# Side-chain substitutions in a nanobody against a DUF433 protein

The surface covered by this nanobody consisted of helices and a short connecting loop on a DUF433 domain-containing protein from Halobacteria. The helices presented a tyrosine ring among charged and small nonpolar side chains, while the loop offered backbone groups for hydrogen bonding. All structures and outcomes here were computed, and none was tested experimentally.

Target sequence: MATQQYRIVSAEDSDIHEEPHIEGSRVTVRDVHGRVEQRGLAPERVAERYNLDIANVYEALAYYHNNPEEMRRVEKRHDRAAAEARERSSLTPPES

Starting nanobody, numbered sequentially along its chain: QVQLQESGGGLVQPGGSLRLSCAASGFTFSSSILYWVRQAPEKGLEWVSTIIPAIDRAYYKDSVKGRFTVSRDNAKNTLYLQMNSLKPEDAAQYYCAAMVFSGDYGTFYRGQGTQVTVSS

Structure prediction before any mutation:
């Protein structure tokens, strides 16, 4: 029976904060997309840094583009978490 | 100098076909990630296809699967998008784009686009 070693675990099936991720790894689709397409790090370098097959990196990039609604939900959750952290650090009640 | 030039847009009736071309220069496909994206008036940029020449694979937005096909001619450094069974919702400015890597880092480039209009 063939193994799908390049599979992406969807957000629905994910144990990693309901984020899609590379099967067999904790590296998320968002991690890969951010390094390659936002920071411009070459796919080969990302694969090396995370000890992944290069095919995993390309499948994650494709997944990001193939699943825009799912990825929008993921990004929104991270944006909300970041905003809450800034608010907490800037406006901590004066009990301290 | 990296350049991307789209052509082949035009006016077509619903159900019709168009073939877009993207002439690339200043880089080779094998070290790049290529994209087709589109933008309708007053809407954001919408992803259509990702093409990864290094592994000879292309990926499509679900709403265009089976209707759109990407191909390329490596001798001409040209990417093509065959669009069949066109619908009014496909009308947009279509862009070819590339993330071009040099060493460990890349730069994103996008062409000026070509207009696809689907008459109703």
């Amino acid at each position: 029976m063939a193994t799908q070693q390049y599979r992406i675990v969807s957000a629905e099936d994910s144990d990693i904060h309901e984020e899609p991720h590379i099967e067999g790894s904790r590296v998320t689709v968002r991690d890969v997309h951010g390094r390659v397409e936002q920071r411009g790090l070459a796919p080969e370098r990302v694969a090396e840094r995370y000890n992944l097959d290069i095919a995993n990196v390309y499948e994650a990039l494709a997944y990001y583009h193939n699943n825009p609604e799912e990825m929008r939900r993921v990004e929104k959750r991270h944006d909300r978490a970041a905003a809450e952290a800034r608010e907490r650090s800037s406006l901590t009640p004066p009990e301290s | 100098q990296v350049q991307l030039q789209e052509s082949g847009g035009g006016l077509v009736q619903p159900g019709g076909s168009l073939r877009l071309s993207c002439a690339a220069s200043g880089f080779t496909f094998s070290s790049s990630i290529l994209y087709w994206v589109r933008q309708a008036p007053e809407k954001g940029l919408e992803w259509v296809s990702t093409i990864i020449p290094a592994i000879d694979r292309a990926y499509y937005k679900d709403s265009v699967k089976g209707r759109f096909t990407v191909s390329r001619d490596n001798a001409k450094n040209t990417l093509y998008l065959q669009m069949n069974s066109l619908k009014p919702e496909d009308a947009a400015q279509y862009y070819c784009a590339a993330m071009v890597f040099s060493g460990d880092y890349g730069t994103f480039y996008r062409g000026q686009g070509t207009q696809v209009t689907v008459s109703s």

At the start, binder Ile33 in CDR1 and Ile52, Ala54 and Ile55 in CDR2 surrounded target Tyr58, while CDR3 ran along target residues Gly40 to Pro43. Each variant carried substitutions in the binder and was compared with the baseline, the best design up to that point.

## 1. Ile52Val

Ile52Val in CDR2 made predicted binding much stronger. Valine, one carbon smaller, still rested against target Tyr58. New contacts formed elsewhere, as binder Ile33 met target Pro43, binder Trp47 met target Ala62 and binder Tyr59 met target Tyr58, although binder Ala54 left that ring. The smaller side chain may have let the surfaces settle together. This variant became the baseline.

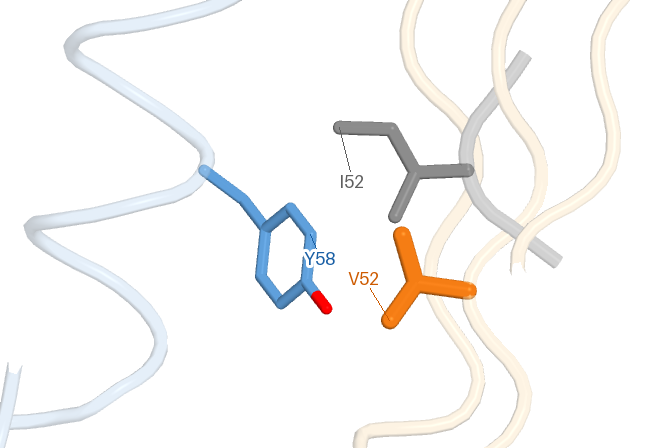
Ile52Val beside target Tyr58, with the old side chain in gray, the new one in orange and the target in blue. Each close-up shows one of several predicted models, with close polar atoms joined by dashes; a bond that most other predictions lack is treated as absent in the text.

## 2. Tyr59Arg

With Tyr59Arg in CDR2, predicted binding was much weaker. The tyrosine had lain across Tyr58, Glu59 and Ala62 on a target helix, whereas the variant could not be placed reliably. Arginine could in principle pair with the glutamate, but it was probably a poor replacement for a broad ring.

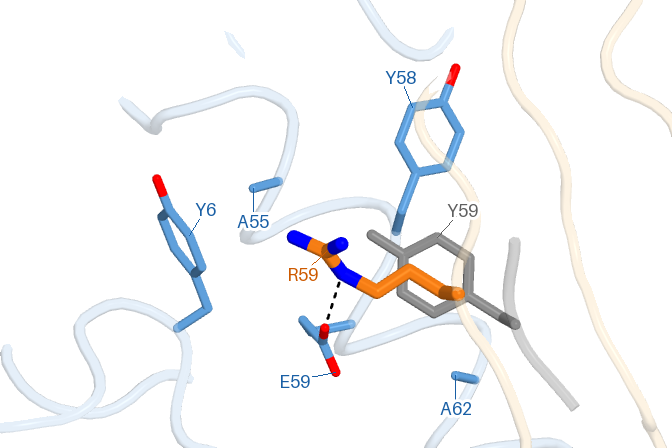
Tyr59Arg with target Ala55, Tyr58, Glu59 and Ala62.

## 3. Ala54Lys

Ala54Lys, also in CDR2, strengthened predicted binding. Alanine had only grazed target Glu44, but the long, positively charged lysine formed a salt bridge with it, a likely source of the gain. Binder Met99 also came into contact with target Glu37. Lys54 joined Val52 in the baseline.

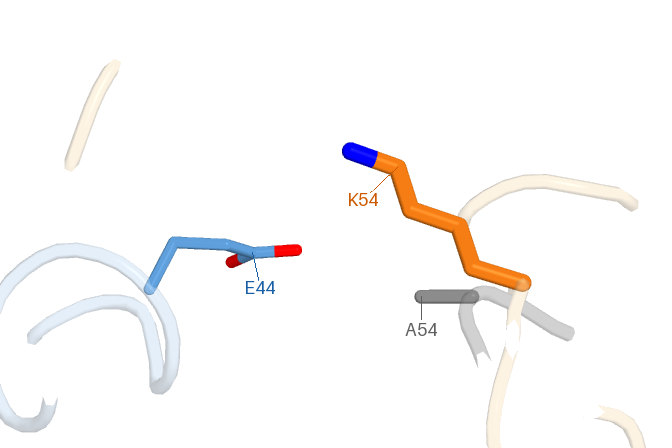
Ala54Lys with target Glu44.

## 4. Pro53Arg + Tyr105Gly

Combining Pro53Arg in CDR2 with Tyr105Gly in CDR3 greatly weakened predicted binding. The proline had brushed target Tyr58, and the tyrosine had leaned on target Leu41. No dependable binding arrangement emerged for the variant. Lost packing or looser loops could have been responsible, but the two substitutions were not tested separately.

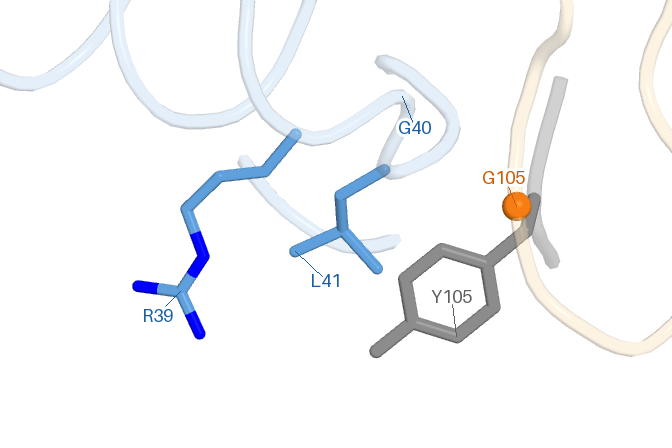
Tyr105Gly, overlaid on the earlier design's pose, with target Arg39, Gly40 and Leu41.

## 5. Gly106Leu

Predicted binding fell sharply with Gly106Leu in CDR3. The glycine backbone had formed a hydrogen bond with the backbone of target Gly40, and with leucine the nanobody's position became uncertain. Backbone pairing draws two chains close together, which may have left no room for a bulky side chain.

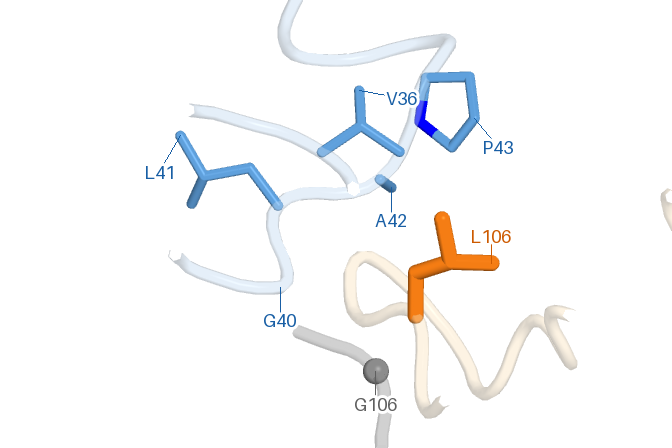
Gly106Leu with target Val36 and Gly40 to Pro43.

## 6. Val52Ile

Val52Ile restored the starting residue and gave weaker predicted binding. Both side chains touched target Tyr58. With isoleucine, binder Tyr35 gained packing against target Glu37, but binder Met99 lost target Val36. As in the first variant, a small difference in bulk seemed to alter the fit across the interface. Valine stayed.

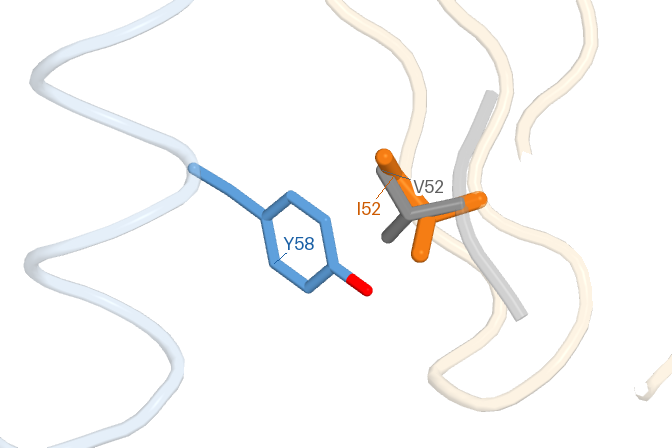
Val52Ile beside target Tyr58.

## 7. Asp104Leu

The CDR3 substitution Asp104Leu weakened predicted binding. Leucine kept the backbone hydrogen bond to target Ala42 and still lay against target Arg45, but it could not form aspartate's salt bridge with that arginine. Again, binder Tyr35 gained packing against target Glu37 and binder Met99 lost target Val36. The result suggested that the negative charge supplied something that packing alone did not.

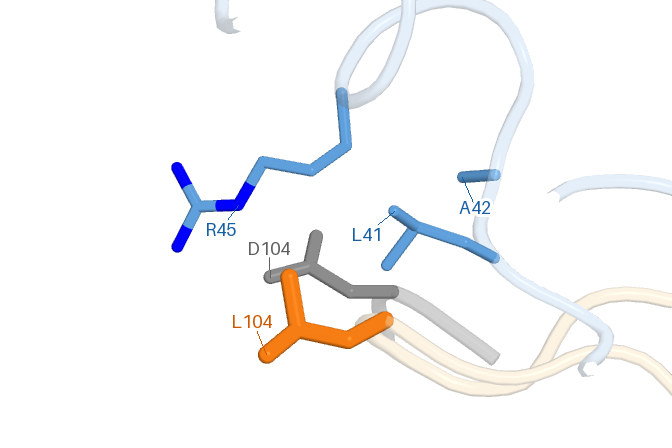
Asp104Leu with target Leu41, Ala42 and Arg45.

## 8. Ile55Trp + Gly106Glu

The variant with Ile55Trp and Gly106Glu was predicted to bind much more weakly. The isoleucine had touched target Tyr58 and the glycine had bonded to target Gly40, but the new complex was too uncertain to interpret. Given Gly106Leu, losing the glycine might have been enough, although the large tryptophan could also have interfered.

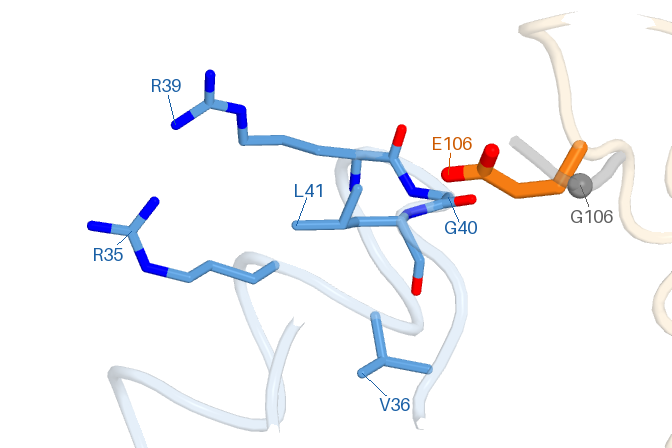
Gly106Glu, overlaid on the earlier design's pose, with target Arg35, Val36 and Arg39 to Leu41.

## 9. Phe101Val + Gly106Thr

Phe101Val and Gly106Thr, both in CDR3, together left predicted binding far weaker. The phenylalanine had covered target Ala42 and Pro43, just along the chain from the glycine's partner, target Gly40. The variant had no well-defined placement. Valine may have covered too little and threonine may have crowded the loop, but their shares remained unknown.

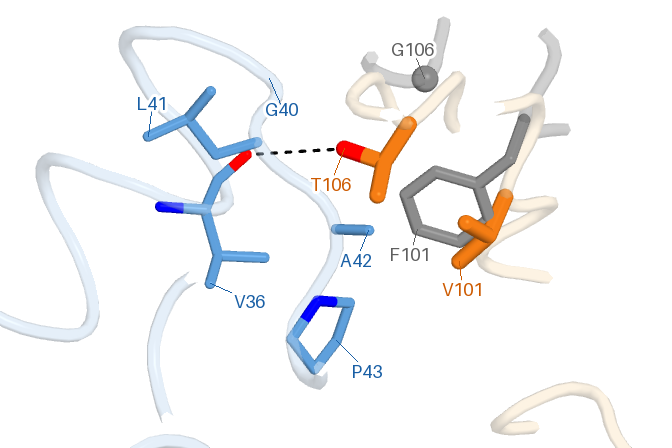
Phe101Val + Gly106Thr with target Val36 and Gly40 to Pro43.

## 10. Met99Ile

Weaker predicted binding followed Met99Ile in CDR3. Methionine had spanned target Val36 and Glu37, while isoleucine touched only Glu37. Both side chains are nonpolar, but isoleucine is shorter and branches near the backbone, so it probably lacked the necessary reach.

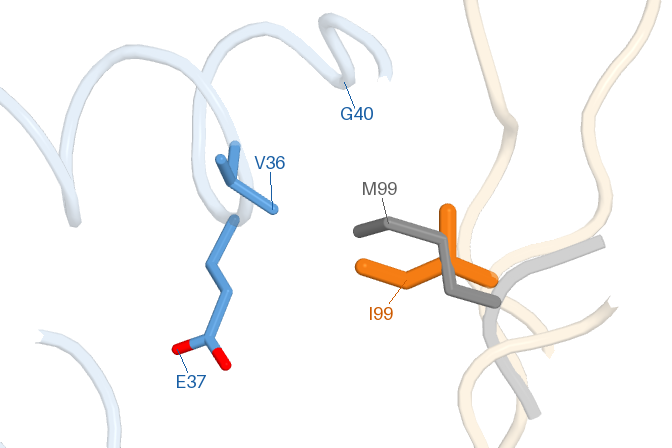
Met99Ile with target Val36, Glu37 and Gly40.

## 11. Tyr59Trp

Tyr59Trp made predicted binding weaker. Tryptophan retained the contacts with target Tyr58, Glu59 and Ala62 and added a hydrogen bond to Glu59. Elsewhere, however, target Glu37 lost both its hydrogen bond with binder Tyr35 and its contact with binder Met99. The larger ring may have shifted the nanobody, costing more than the local bond contributed.

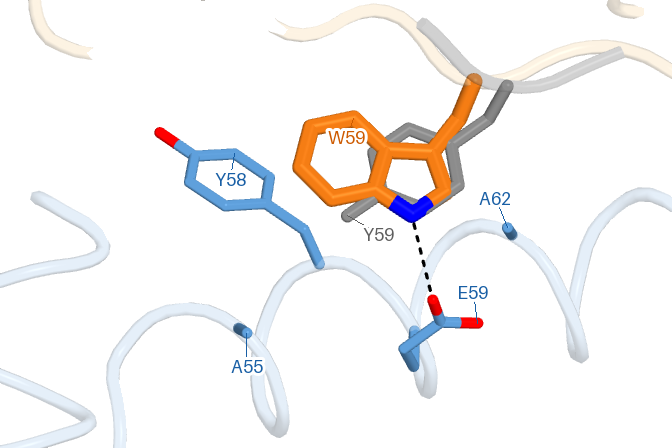
Tyr59Trp with target Ala55, Tyr58, Glu59 and Ala62.

## 12. Phe29Leu + Ile55Thr

Combining Phe29Leu in CDR1 with Ile55Thr in CDR2 gave stronger predicted binding. Position 29 had no persistent contact with the target before or after, and the smaller, polar threonine gave up isoleucine's contact with target Tyr58. Binder Pro53 now lay against that ring, while binder Tyr35 gained packing against target Glu37 and binder Met99 reached target Gly40.

The benefit therefore appeared indirect, perhaps arising from a resettling of the loops, and could not be assigned to either substitution. Both entered the baseline.

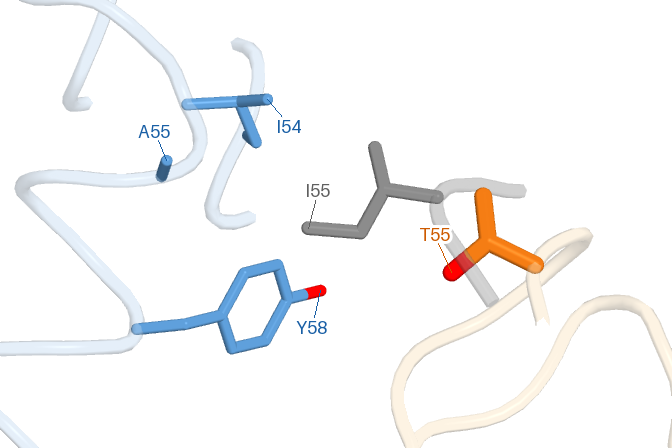
Ile55Thr with target Ile54, Ala55 and Tyr58.

## 13. Tyr59Arg

On the updated baseline, Tyr59Arg again made predicted binding much weaker. Without the ring that had covered target Tyr58, Glu59 and Ala62, the nanobody found no convincing orientation. Tryptophan had cost less, which pointed to a preference for an aromatic side chain here.

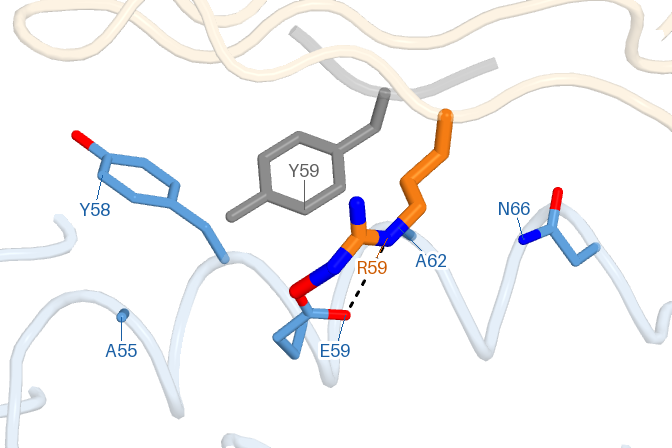
Tyr59Arg with target Tyr58, Glu59, Ala62 and Asn66.

## 14. Tyr35Arg

Predicted binding was weaker with Tyr35Arg in CDR1. Tyrosine had both pressed against target Glu37 and hydrogen-bonded to it. Arginine formed a salt bridge instead, but binder Phe108 lost contact with that glutamate, and binder Met99 lost target Gly40. The charge pair apparently did not make up for the lost packing.

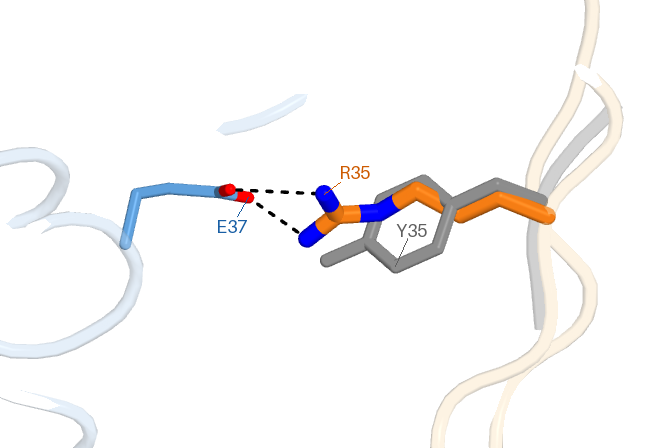
Tyr35Arg beside target Glu37.

## 15. Gly106Asn

Gly106Asn caused a large drop in predicted binding. Glycine had paired with the backbone of target Gly40, whereas no trustworthy contacts could be assigned to asparagine. Asparagine can often adopt the unusual backbone angles open to glycine, so the result hinted at a shortage of space.

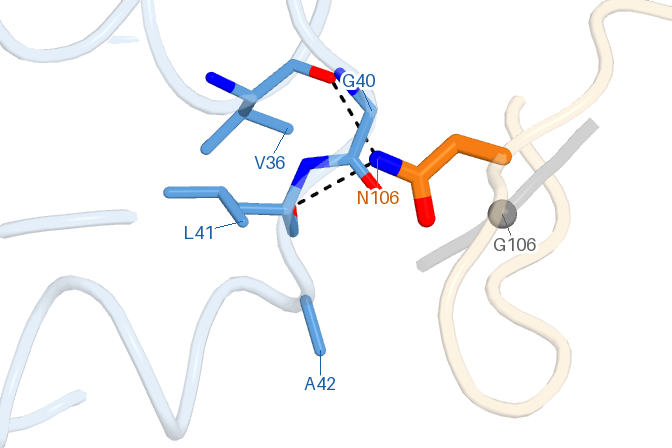
Gly106Asn with target Val36, Gly40, Leu41 and Ala42.

## 16. Gly106Arg

With Gly106Arg, predicted binding was far weaker. The arrangement that had included the backbone bond to target Gly40 was no longer reliably recovered. Nonpolar, polar and charged single replacements had now fared alike, suggesting that the problem lay in adding a side chain, whatever its chemistry.

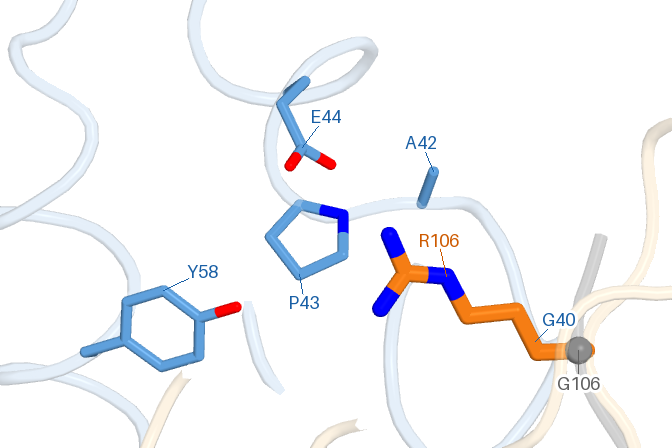
Gly106Arg, overlaid on the earlier design's pose, with target Gly40, Ala42, Pro43, Glu44 and Tyr58.

## 17. Asp104Gly + Gly106Ser

Together, Asp104Gly and Gly106Ser greatly weakened predicted binding. The original residues had bonded to the backbone of target Ala42 and Gly40, respectively, and the aspartate had also paired with target Arg45. How the variant sat on the target was unresolved. Because the charge was removed at the same time, the result did not show whether serine alone would be tolerated.

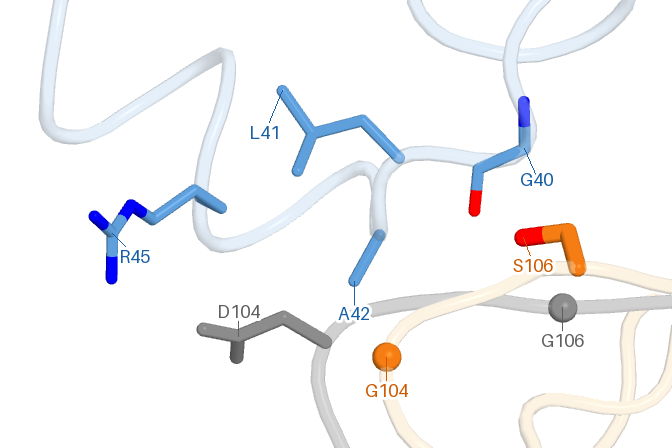
Asp104Gly + Gly106Ser, overlaid on the earlier design's pose, with target Gly40, Leu41, Ala42 and Arg45.

## The resulting design

The best design was variant 12, carrying Phe29Leu + Ile52Val + Ala54Lys + Ile55Thr. Its predicted binding was much stronger than that of the starting nanobody, and its interface was modelled with confidence.

Final sequence: QVQLQESGGGLVQPGGSLRLSCAASGFTLSSSILYWVRQAPEKGLEWVSTIVPKTDRAYYKDSVKGRFTVSRDNAKNTLYLQMNSLKPEDAAQYYCAAMVFSGDYGTFYRGQGTQVTVSS

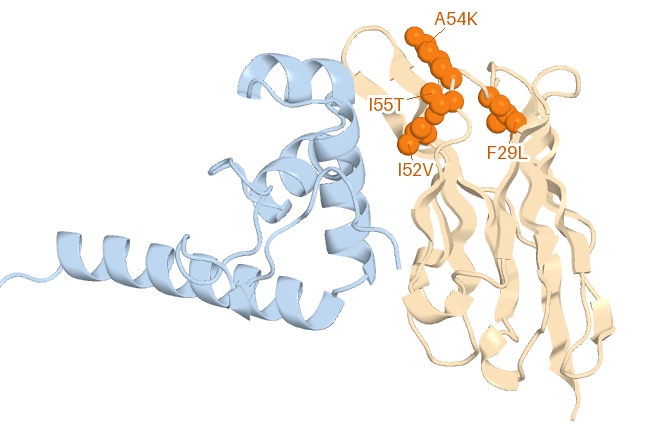
The final complex, with the target in pale blue, the binder in pale orange and side chains that differ from the start as orange spheres.

## What the predictions favored

Along the target loop, the predictions favored close backbone pairing with CDR3. Binder Gly106 bonded to target Gly40, while binder Asp104 bonded to target Ala42 and offered a negative charge to target Arg45. The binder's aromatic Phe101 and Tyr105 covered target Leu41 to Pro43, though neither was changed alone.

Around target Tyr58, the preferred binder residues were a compact valine at 52 and a tyrosine at 59. Near target Val36 and Glu37, they were a long, flexible methionine at 99 and a hydrogen-bonding tyrosine at 35. Lysine was favored over alanine at binder position 54, although its salt bridge to target Glu44 was not among the final contacts. Binder Leu29 and Thr55 were supported only as a pair.

The predictions argued against replacing the binder's Gly106, removing its charge at 104, shortening its reach at 99, adding bulk at 52 or 59, or placing arginine at 35 or 59. A new hydrogen bond or salt bridge brought no net benefit in the variants that lost contacts elsewhere.